Our target was a cell division inhibitor from Bacteroidota, or possibly one domain of that protein. The site was a largely hydrophobic surface formed by a helical stretch, the loop leading into it, and neighbouring loops and strands.

The target sequence was: MKIYRLHTKQNLPISKETAWSFLSDPKNLKTITPDYMSFDILSGADRKMFPGQIIQYIVTPILGIKTKWVTEITHVVEDEYFVDEQRFGPYSLWHHKHFIKEIEGGVEMEDIIDYKIPFGWIGQLMHPILVKPKLDEIFAYRRKKLIELFGEFK

We began with this minibinder of 92 residues: QEPYLRYALARTVQFLLDYYANGLSSEEVEELAELLNRAAQQLSDEEKERFKERLREILQADDPREAVQRIFDDYGFDEDFDERFREYARRR

In silico complex, binder last:
Amino acid sequence: MKIYRLHTKQNLPISKETAWSFLSDPKNLKTITPDYMSFDILSGADRKMFPGQIIQYIVTPILGIKTKWVTEITHVVEDEYFVDEQRFGPYSLWHHKHFIKEIEGGVEMEDIIDYKIPFGWIGQLMHPILVKPKLDEIFAYRRKKLIELFGEFK
Amino acid sequence: QEPYLRYALARTVQFLLDYYANGLSSEEVEELAELLNRAAQQLSDEEKERFKERLREILQADDPREAVQRIFDDYGFDEDFDERFREYARRR
């Protein structure tokens, strides 16, 4: 069925190494995720990020329901980018690229999420009703929290 | 056709809530999703828009499970109706 894309950019007045250290540690996700998501890491976050890493956690992404999510980190280039993919969770596809690029005065952080909602045509109706608005809300919160943590760019 | 639309709405919400809460098996998920998609694909463009609007209303309610139960209570859906619904959904 249809594949959707969320694409965001945000500049921060920090070093590439500081941005990488923060973003590559899954324990920092709670800090930039709204409280209602009820984030809880079950396993897999006890060592430095590497390709093939499996992370399991419980989140409350949709309809107030706690959901097990299993992520694989598939690609890692230190200080530059990593990719995480859902192996078990509420999407039929979830592929999230995280890029960090050094710019004058700081870094540009870029997120590209390609995702697909299961259940064919009935599932596609969920996108405008629940999924898209919730993802927008999560990333708006993330943008605000990163500014609180690291400062506004320029 | 209105009772079938109401039933499809209620079952779609129920299916989604049960999927996220308890996980249906892969076979069960595929079978029910196919049935509901076949039923929905028999709708006119106008009926599809009403289905989408009503689905939004139910999913945004304070208690979607209670909203579903009220639909069942209002229409008196039972196993005989479920069988008729499945026949309806198999039509072209």

Nobody measured binding here; every structure and outcome came from computational prediction. At each step a script mutated the best binder so far, which we will call the parent.

The first step put methionine in place of Leu43, a binder loop residue with no steady hold on the target. The result was superior by the score and became the parent. Methionine made no lasting contact either, so the interface did not explain the gain.

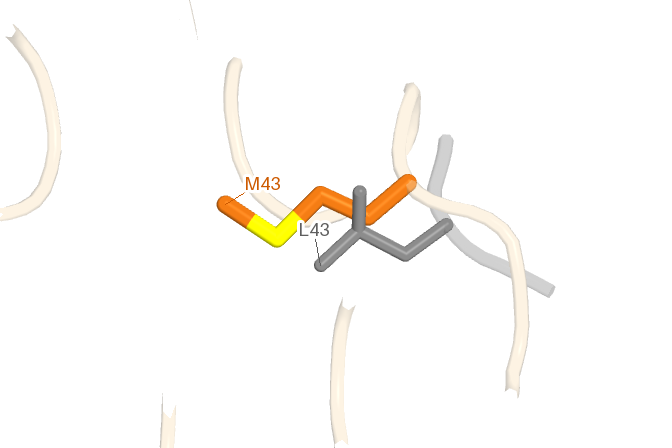
Methionine in place of binder Leu43, old side chain gray and new orange, with no target residue (blue in other close-ups) near enough to draw. These views use one predicted model apiece and draw its polar contacts as dashes; some don't hold up in repeat predictions, and the text doesn't count them.

Next came leucine in place of Gly23, another loop residue that did not engage the target. By the score, this was inferior. Leucine found no steady partner; perhaps the loop needed glycine's backbone freedom.

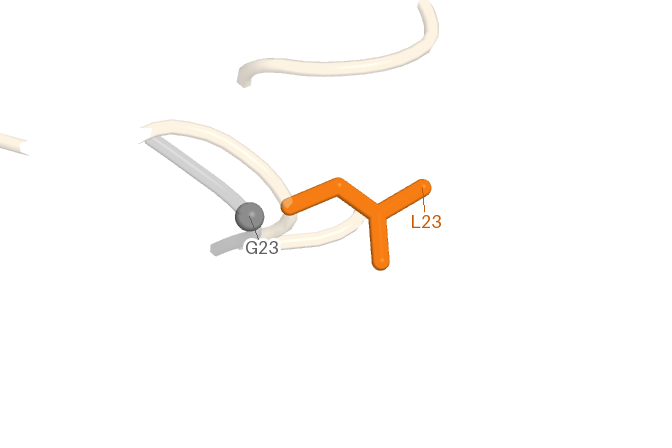
Leucine in place of binder Gly23, with no target residue close enough to show.

Then we had aspartate in place of Phe15, which lay in the binder's first helix against target Phe119. This proved far inferior, and the binder could not be placed with confidence. Trading an aromatic ring for a charge probably removed packing and made this surface costly to bury.

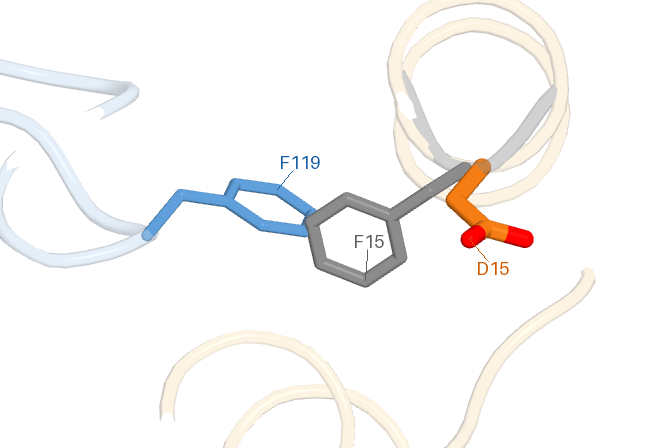
Aspartate in place of binder Phe15, with target Phe119.

Step four tried tyrosine in place of Gln60, a third-helix residue that grazed target Ile129. The design was far inferior by the score. No reliable complex emerged, and so light an original contact hardly accounted for the drop.

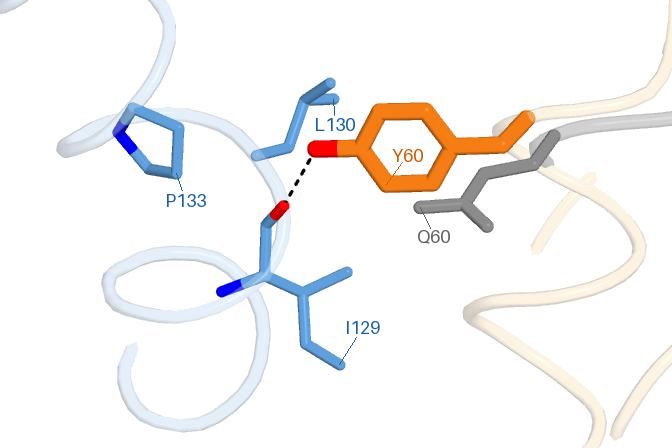
Tyrosine in place of binder Gln60, with target Ile129, Leu130 and Pro133.

Back in the first helix, phenylalanine went in place of Thr12, which just brushed target Ile122. The score rated it inferior. The ring packed against target Ile122 and Met126, and binder Leu59 gained target Leu130, but binder Phe51 lost target Trp121. The added bulk may have unsettled neighbouring packing.

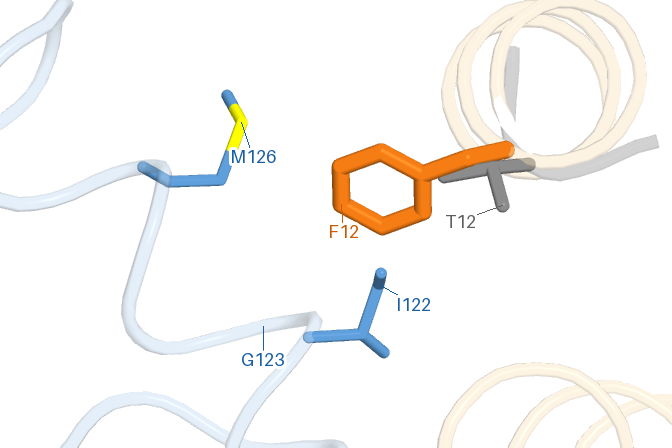
Phenylalanine in place of binder Thr12, with target Ile122, Gly123 and Met126.

The second helix received tryptophan in place of Ala40, whose methyl group rested on target Trp121. This was inferior to the parent. The indole reached target Trp121 and Leu125, and binder Leu59 picked up target Leu130. However, binder Asn37 shifted its packing from target Ile122 to Trp121, which binder Lys48 no longer touched. A small residue apparently left its neighbours better placed.

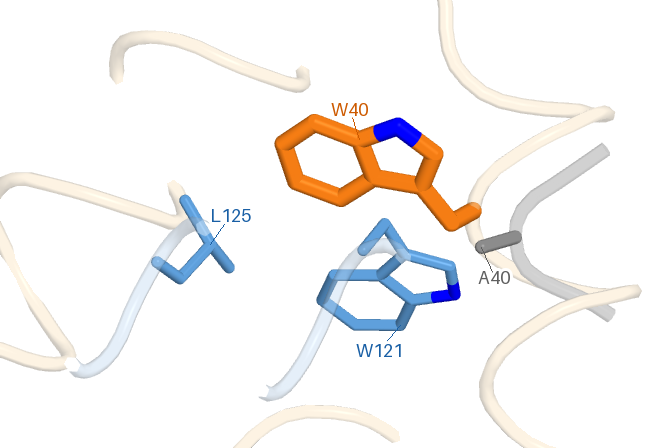
Tryptophan in place of binder Ala40, with target Trp121 and Leu125.

Step seven put tryptophan in place of Phe51, which met target Trp121, Ile122 and Leu125 from the third helix. It came out inferior by the score. The larger ring kept those partners, while the first helix's contacts changed: binder Tyr19 gained target Pro118, binder Tyr20 traded target Ile65 for Met126, and binder Ala21 took up Ile65. The extra volume may have nudged the binder into a poorer fit.

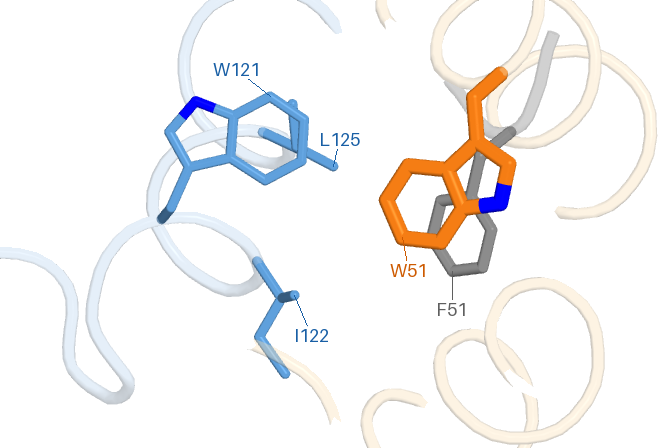
Tryptophan in place of binder Phe51, with target Trp121, Ile122 and Leu125.

Three mutations then arrived together: methionine in place of Phe15, methionine in place of Asn37, and proline in place of Leu55. Phe15 had leaned on target Phe119, and Leu55 on target Leu125. Asn37, in the second helix, had hydrogen-bonded to the target backbone at Phe119, Trp121 and Ile122 while packing against Gly120 and Ile122. The combination was far inferior, with no trustworthy binding mode. Proline could have disrupted the third helix, and methionine could not replace asparagine's hydrogen bonds, but this step did not separate the causes.

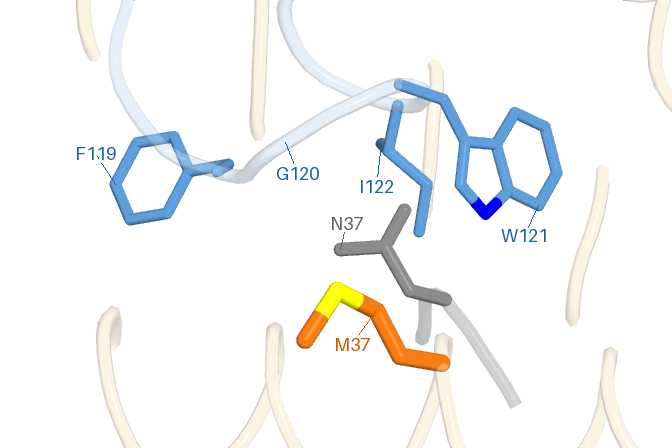
Methionine in place of binder Asn37, with target Phe119, Gly120, Trp121 and Ile122.

Step nine placed histidine in place of Asn22, a loop residue without a regular target partner. The score was essentially unchanged, and the parent stayed. Histidine also made no steady contact, consistent with a position that contributed little in this parent.

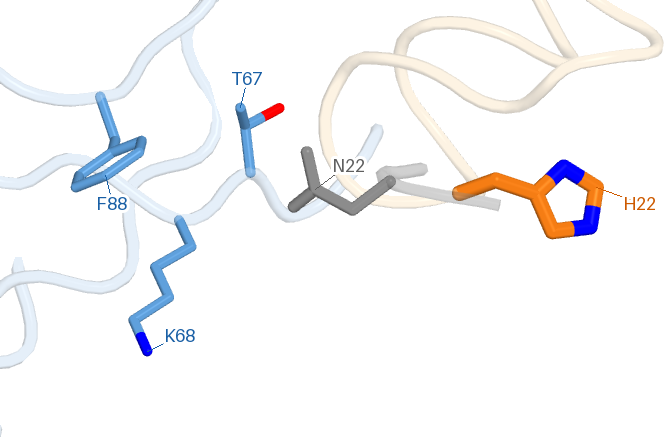
Histidine in place of binder Asn22, with target Thr67, Lys68 and Phe88.

Next were threonine in place of Tyr20, alanine in place of Arg56, and isoleucine in place of Gln60. Tyr20, in the first helix, had nestled against target Ile62, Ile65 and Pro90; Arg56 had lain against target Ile129, which Gln60 skimmed. By the score this was far inferior, and the binder's position became uncertain. Shortening two packing side chains plausibly weakened separate parts of the interface, though no single mutation could be blamed.

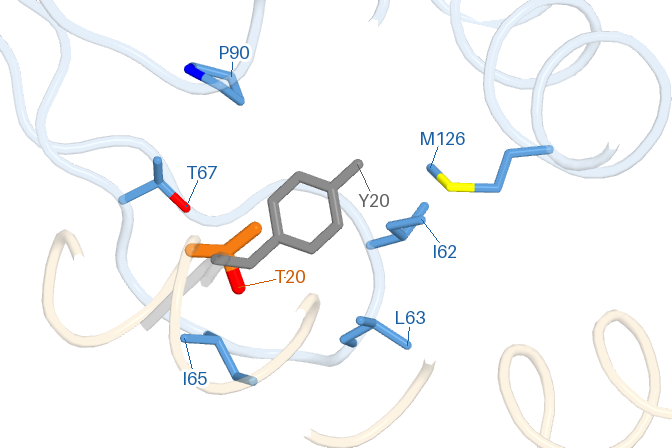
Threonine in place of binder Tyr20, with target residues including Ile62, Ile65 and Pro90.

Step eleven combined valine in place of Ala21, alanine in place of Leu36, and glutamate in place of Leu55. On the target, these had respectively brushed Ile65, packed against Ile122 and rested on Leu125. A far inferior design resulted, lacking a dependable pose. A charge facing the hydrophobic helix was one suspect, and lost packing at binder position 36 another.

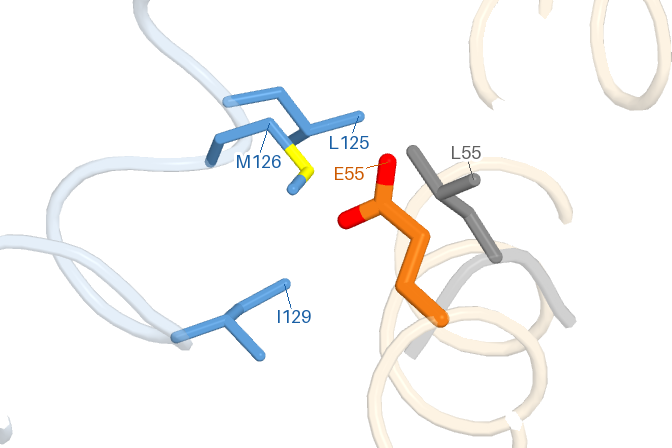
Glutamate in place of binder Leu55, with target Leu125, Met126 and Ile129.

Then came valine in place of Leu17, leucine in place of Asn37, and arginine in place of Lys48. Leu17 had touched target Leu63 and Ile65, Asn37 had made its hydrogen bonds to the target backbone, and Lys48 had lain along target Trp121. The score judged this far inferior, and no convincing complex formed. Leucine's inability to hydrogen-bond through its side chain offered a likely reason, although the other mutations may have contributed.

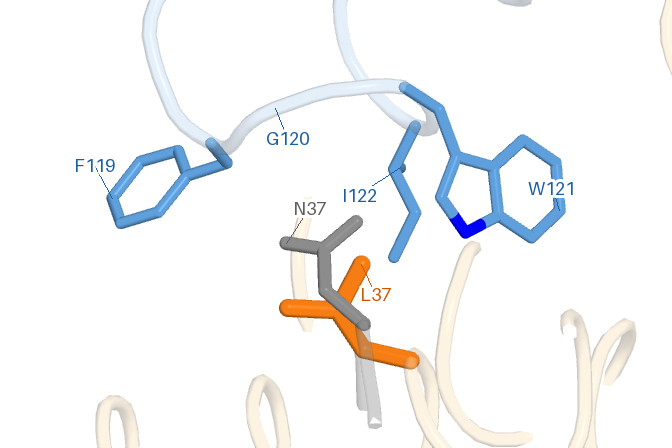
Leucine in place of binder Asn37, with target Phe119, Gly120, Trp121 and Ile122.

Step thirteen tested methionine in place of Asn37 alone, changing the amide that engaged the backbone of target Phe119, Trp121 and Ile122. It was far inferior by the score. This one mutation sufficed to leave the pose unresolved. Backbone groups at the start of a helix often lack hydrogen-bond partners, and asparagine probably satisfied them as neither methionine nor leucine could.

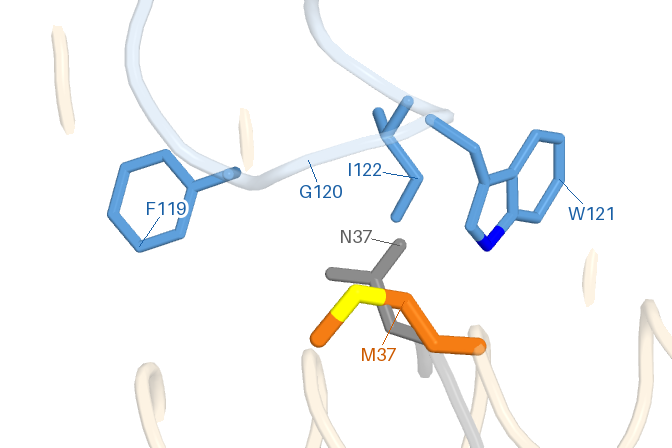
Methionine in place of binder Asn37, with target Phe119 through Ile122.

We next saw glutamate in place of Tyr20, histidine in place of Lys48, and alanine in place of Leu55. Their target partners had been Ile62, Ile65 and Pro90 for the tyrosine, Trp121 for the lysine, and Leu125 for the leucine. The trio scored as far inferior. In the new pose, binder Glu20 met target Leu130, His48 kept target Trp121, and Ala55 scarcely reached target Leu125. Binder Tyr19 and Asn22 gained target Met126 and Ile65, respectively. Losing hydrophobic bulk may have let the binder slide.

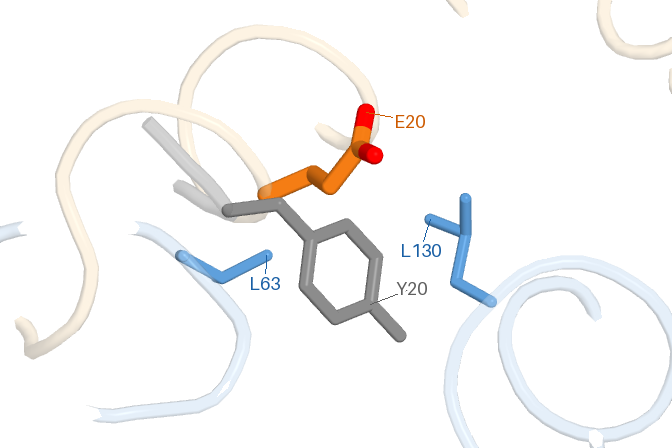
Glutamate in place of binder Tyr20, the old binder overlaid on the new pose, with target Leu63 and Leu130.

Step fifteen brought tryptophan in place of Leu16, valine in place of Leu17, and alanine in place of Val29. From the first helix, Leu16 had contacted target Met126, and Leu17 target Leu63 and Ile65; from the second, Val29 had grazed target Phe119. This design was far superior by the score and became the parent. Binder Trp16 spread across target Phe119, Ile122, Gly123 and Met126 and hydrogen-bonded to the backbone of Ile122. Val17 retained target Ile65, Ala29 settled against target Phe119, and binder Leu59 gained target Ile129. The indole plausibly supplied both broad packing and a polar anchor while the smaller residues allowed a closer approach, but the credit belonged to the set.

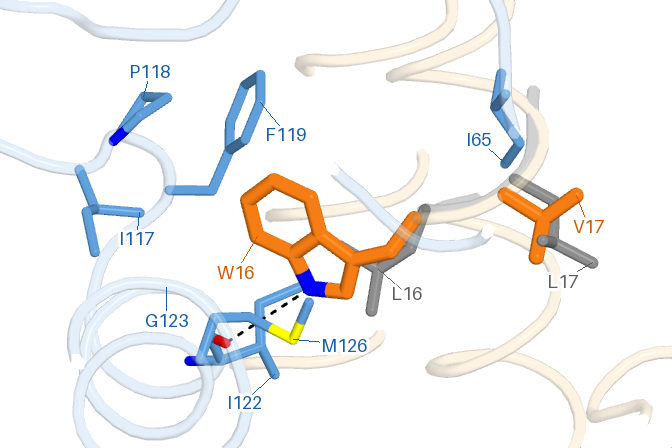
Tryptophan and valine in place of binder Leu16 and Leu17, with target residues including Ile65, Phe119, Ile122, Gly123 and Met126.

That parent received leucine in place of Tyr20, tyrosine in place of Gln60, and arginine in place of Glu83. Tyr20 had packed against target Ile62, Ile65 and Pro90, with a backbone hydrogen bond to target Thr67. Gln60 had skimmed target Ile129, and binder Glu83, in the fifth helix, had no steady partner. The score was about level, so the parent remained. Leu20 kept the tyrosine's contacts, while Tyr60 packed against target Ile129 and Leu130 and hydrogen-bonded to the Ile129 backbone. Binder Trp16 and Leu59 lost packing on target Ile122 and Ile129, respectively, perhaps offsetting this. The earlier harm from Tyr60 thus seemed to depend on the surrounding sequence.

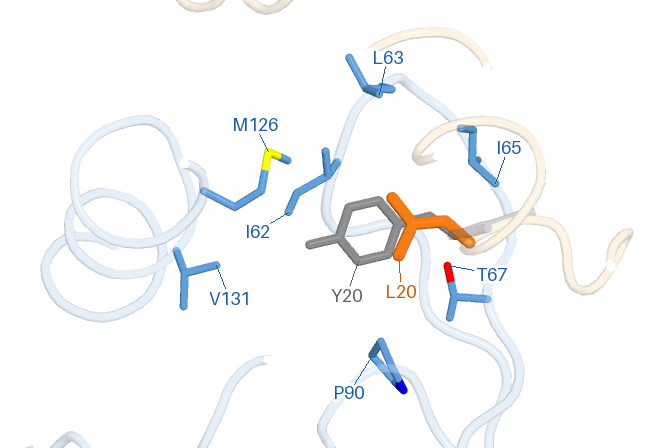
Leucine in place of binder Tyr20, with target residues including Ile62, Ile65, Thr67 and Pro90.

Another step joined phenylalanine in place of Tyr19 with leucine in place of Tyr20 and tyrosine in place of Gln60. Tyr19 had touched target Pro90 and Phe119 and hydrogen-bonded to the Pro90 backbone; the other two had the contacts just described. Neither superior nor inferior by the score, this design was not kept. Phe19 preserved the packing without the hydrogen bond, and Leu20 lost target Pro90. Tyr60 repeated its new contacts, and binder Trp16 and Leu59 their losses. The hydroxyl of Tyr19 appeared dispensable in this combination.

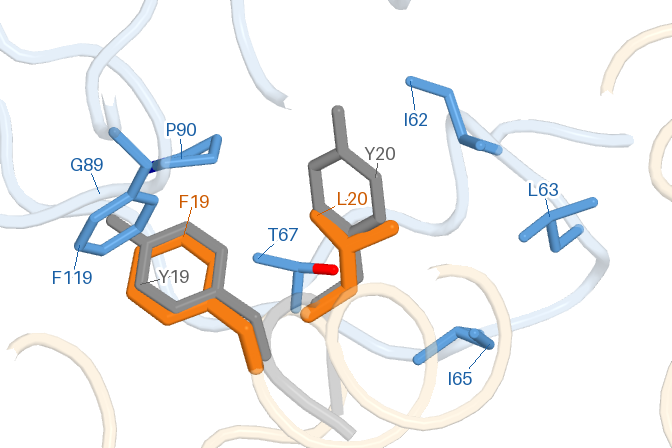
Leucine in place of binder Tyr20 and phenylalanine in place of Tyr19, with target residues including Ile62, Ile65, Pro90 and Phe119.

Step eighteen isolated leucine in place of Tyr20, the residue facing target Ile62, Ile65 and Pro90. It roughly tied with the parent, which was retained. Leucine preserved those contacts and the backbone hydrogen bond to target Thr67, although binder Trp16 lost packing on target Ile122. A sizeable hydrophobic side chain apparently sufficed here.

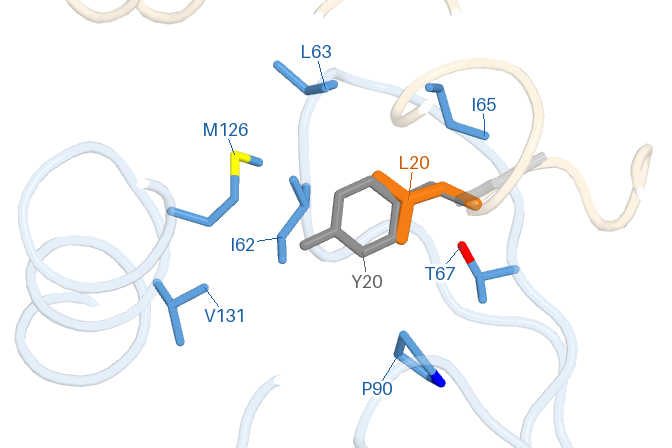
Leucine in place of binder Tyr20, with target Ile62, Leu63, Ile65, Thr67, Pro90, Met126 and Val131.

The best design was therefore that of step fifteen, carrying Trp16, Val17, Ala29 and the earlier Met43. It was far superior to the start by the score, with a confidently predicted interface.

Its sequence was: QEPYLRYALARTVQFWVDYYANGLSSEEAEELAELLNRAAQQMSDEEKERFKERLREILQADDPREAVQRIFDDYGFDEDFDERFREYARRR

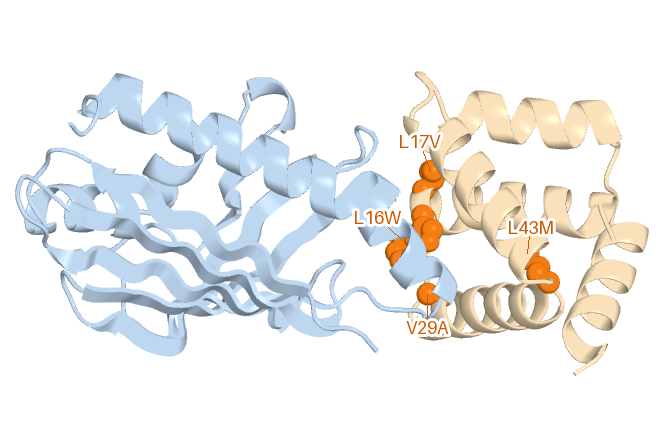
The whole final complex, target pale blue and binder pale orange, with side chains that differ from the start as orange spheres.

So what did this target want? The predictions favored a hydrophobic face with polar groups placed to meet the target backbone. On the binder, the clearest cases were Asn37, bonding to the start of the target helix, and Phe15, against target Phe119. They favored binder Trp16 together with the smaller Val17 and Ala29, and accepted tyrosine or leucine at position 20. Against target Trp121 they preferred binder Ala40 and Phe51 to tryptophan, while support for binder Leu55 on target Leu125 came only from combined mutations. What they argued against was charge at the hydrophobic contacts, a nonpolar replacement for Asn37, leucine at Gly23, and large rings added at binder positions 12 or 40, even when those rings reached more of the target.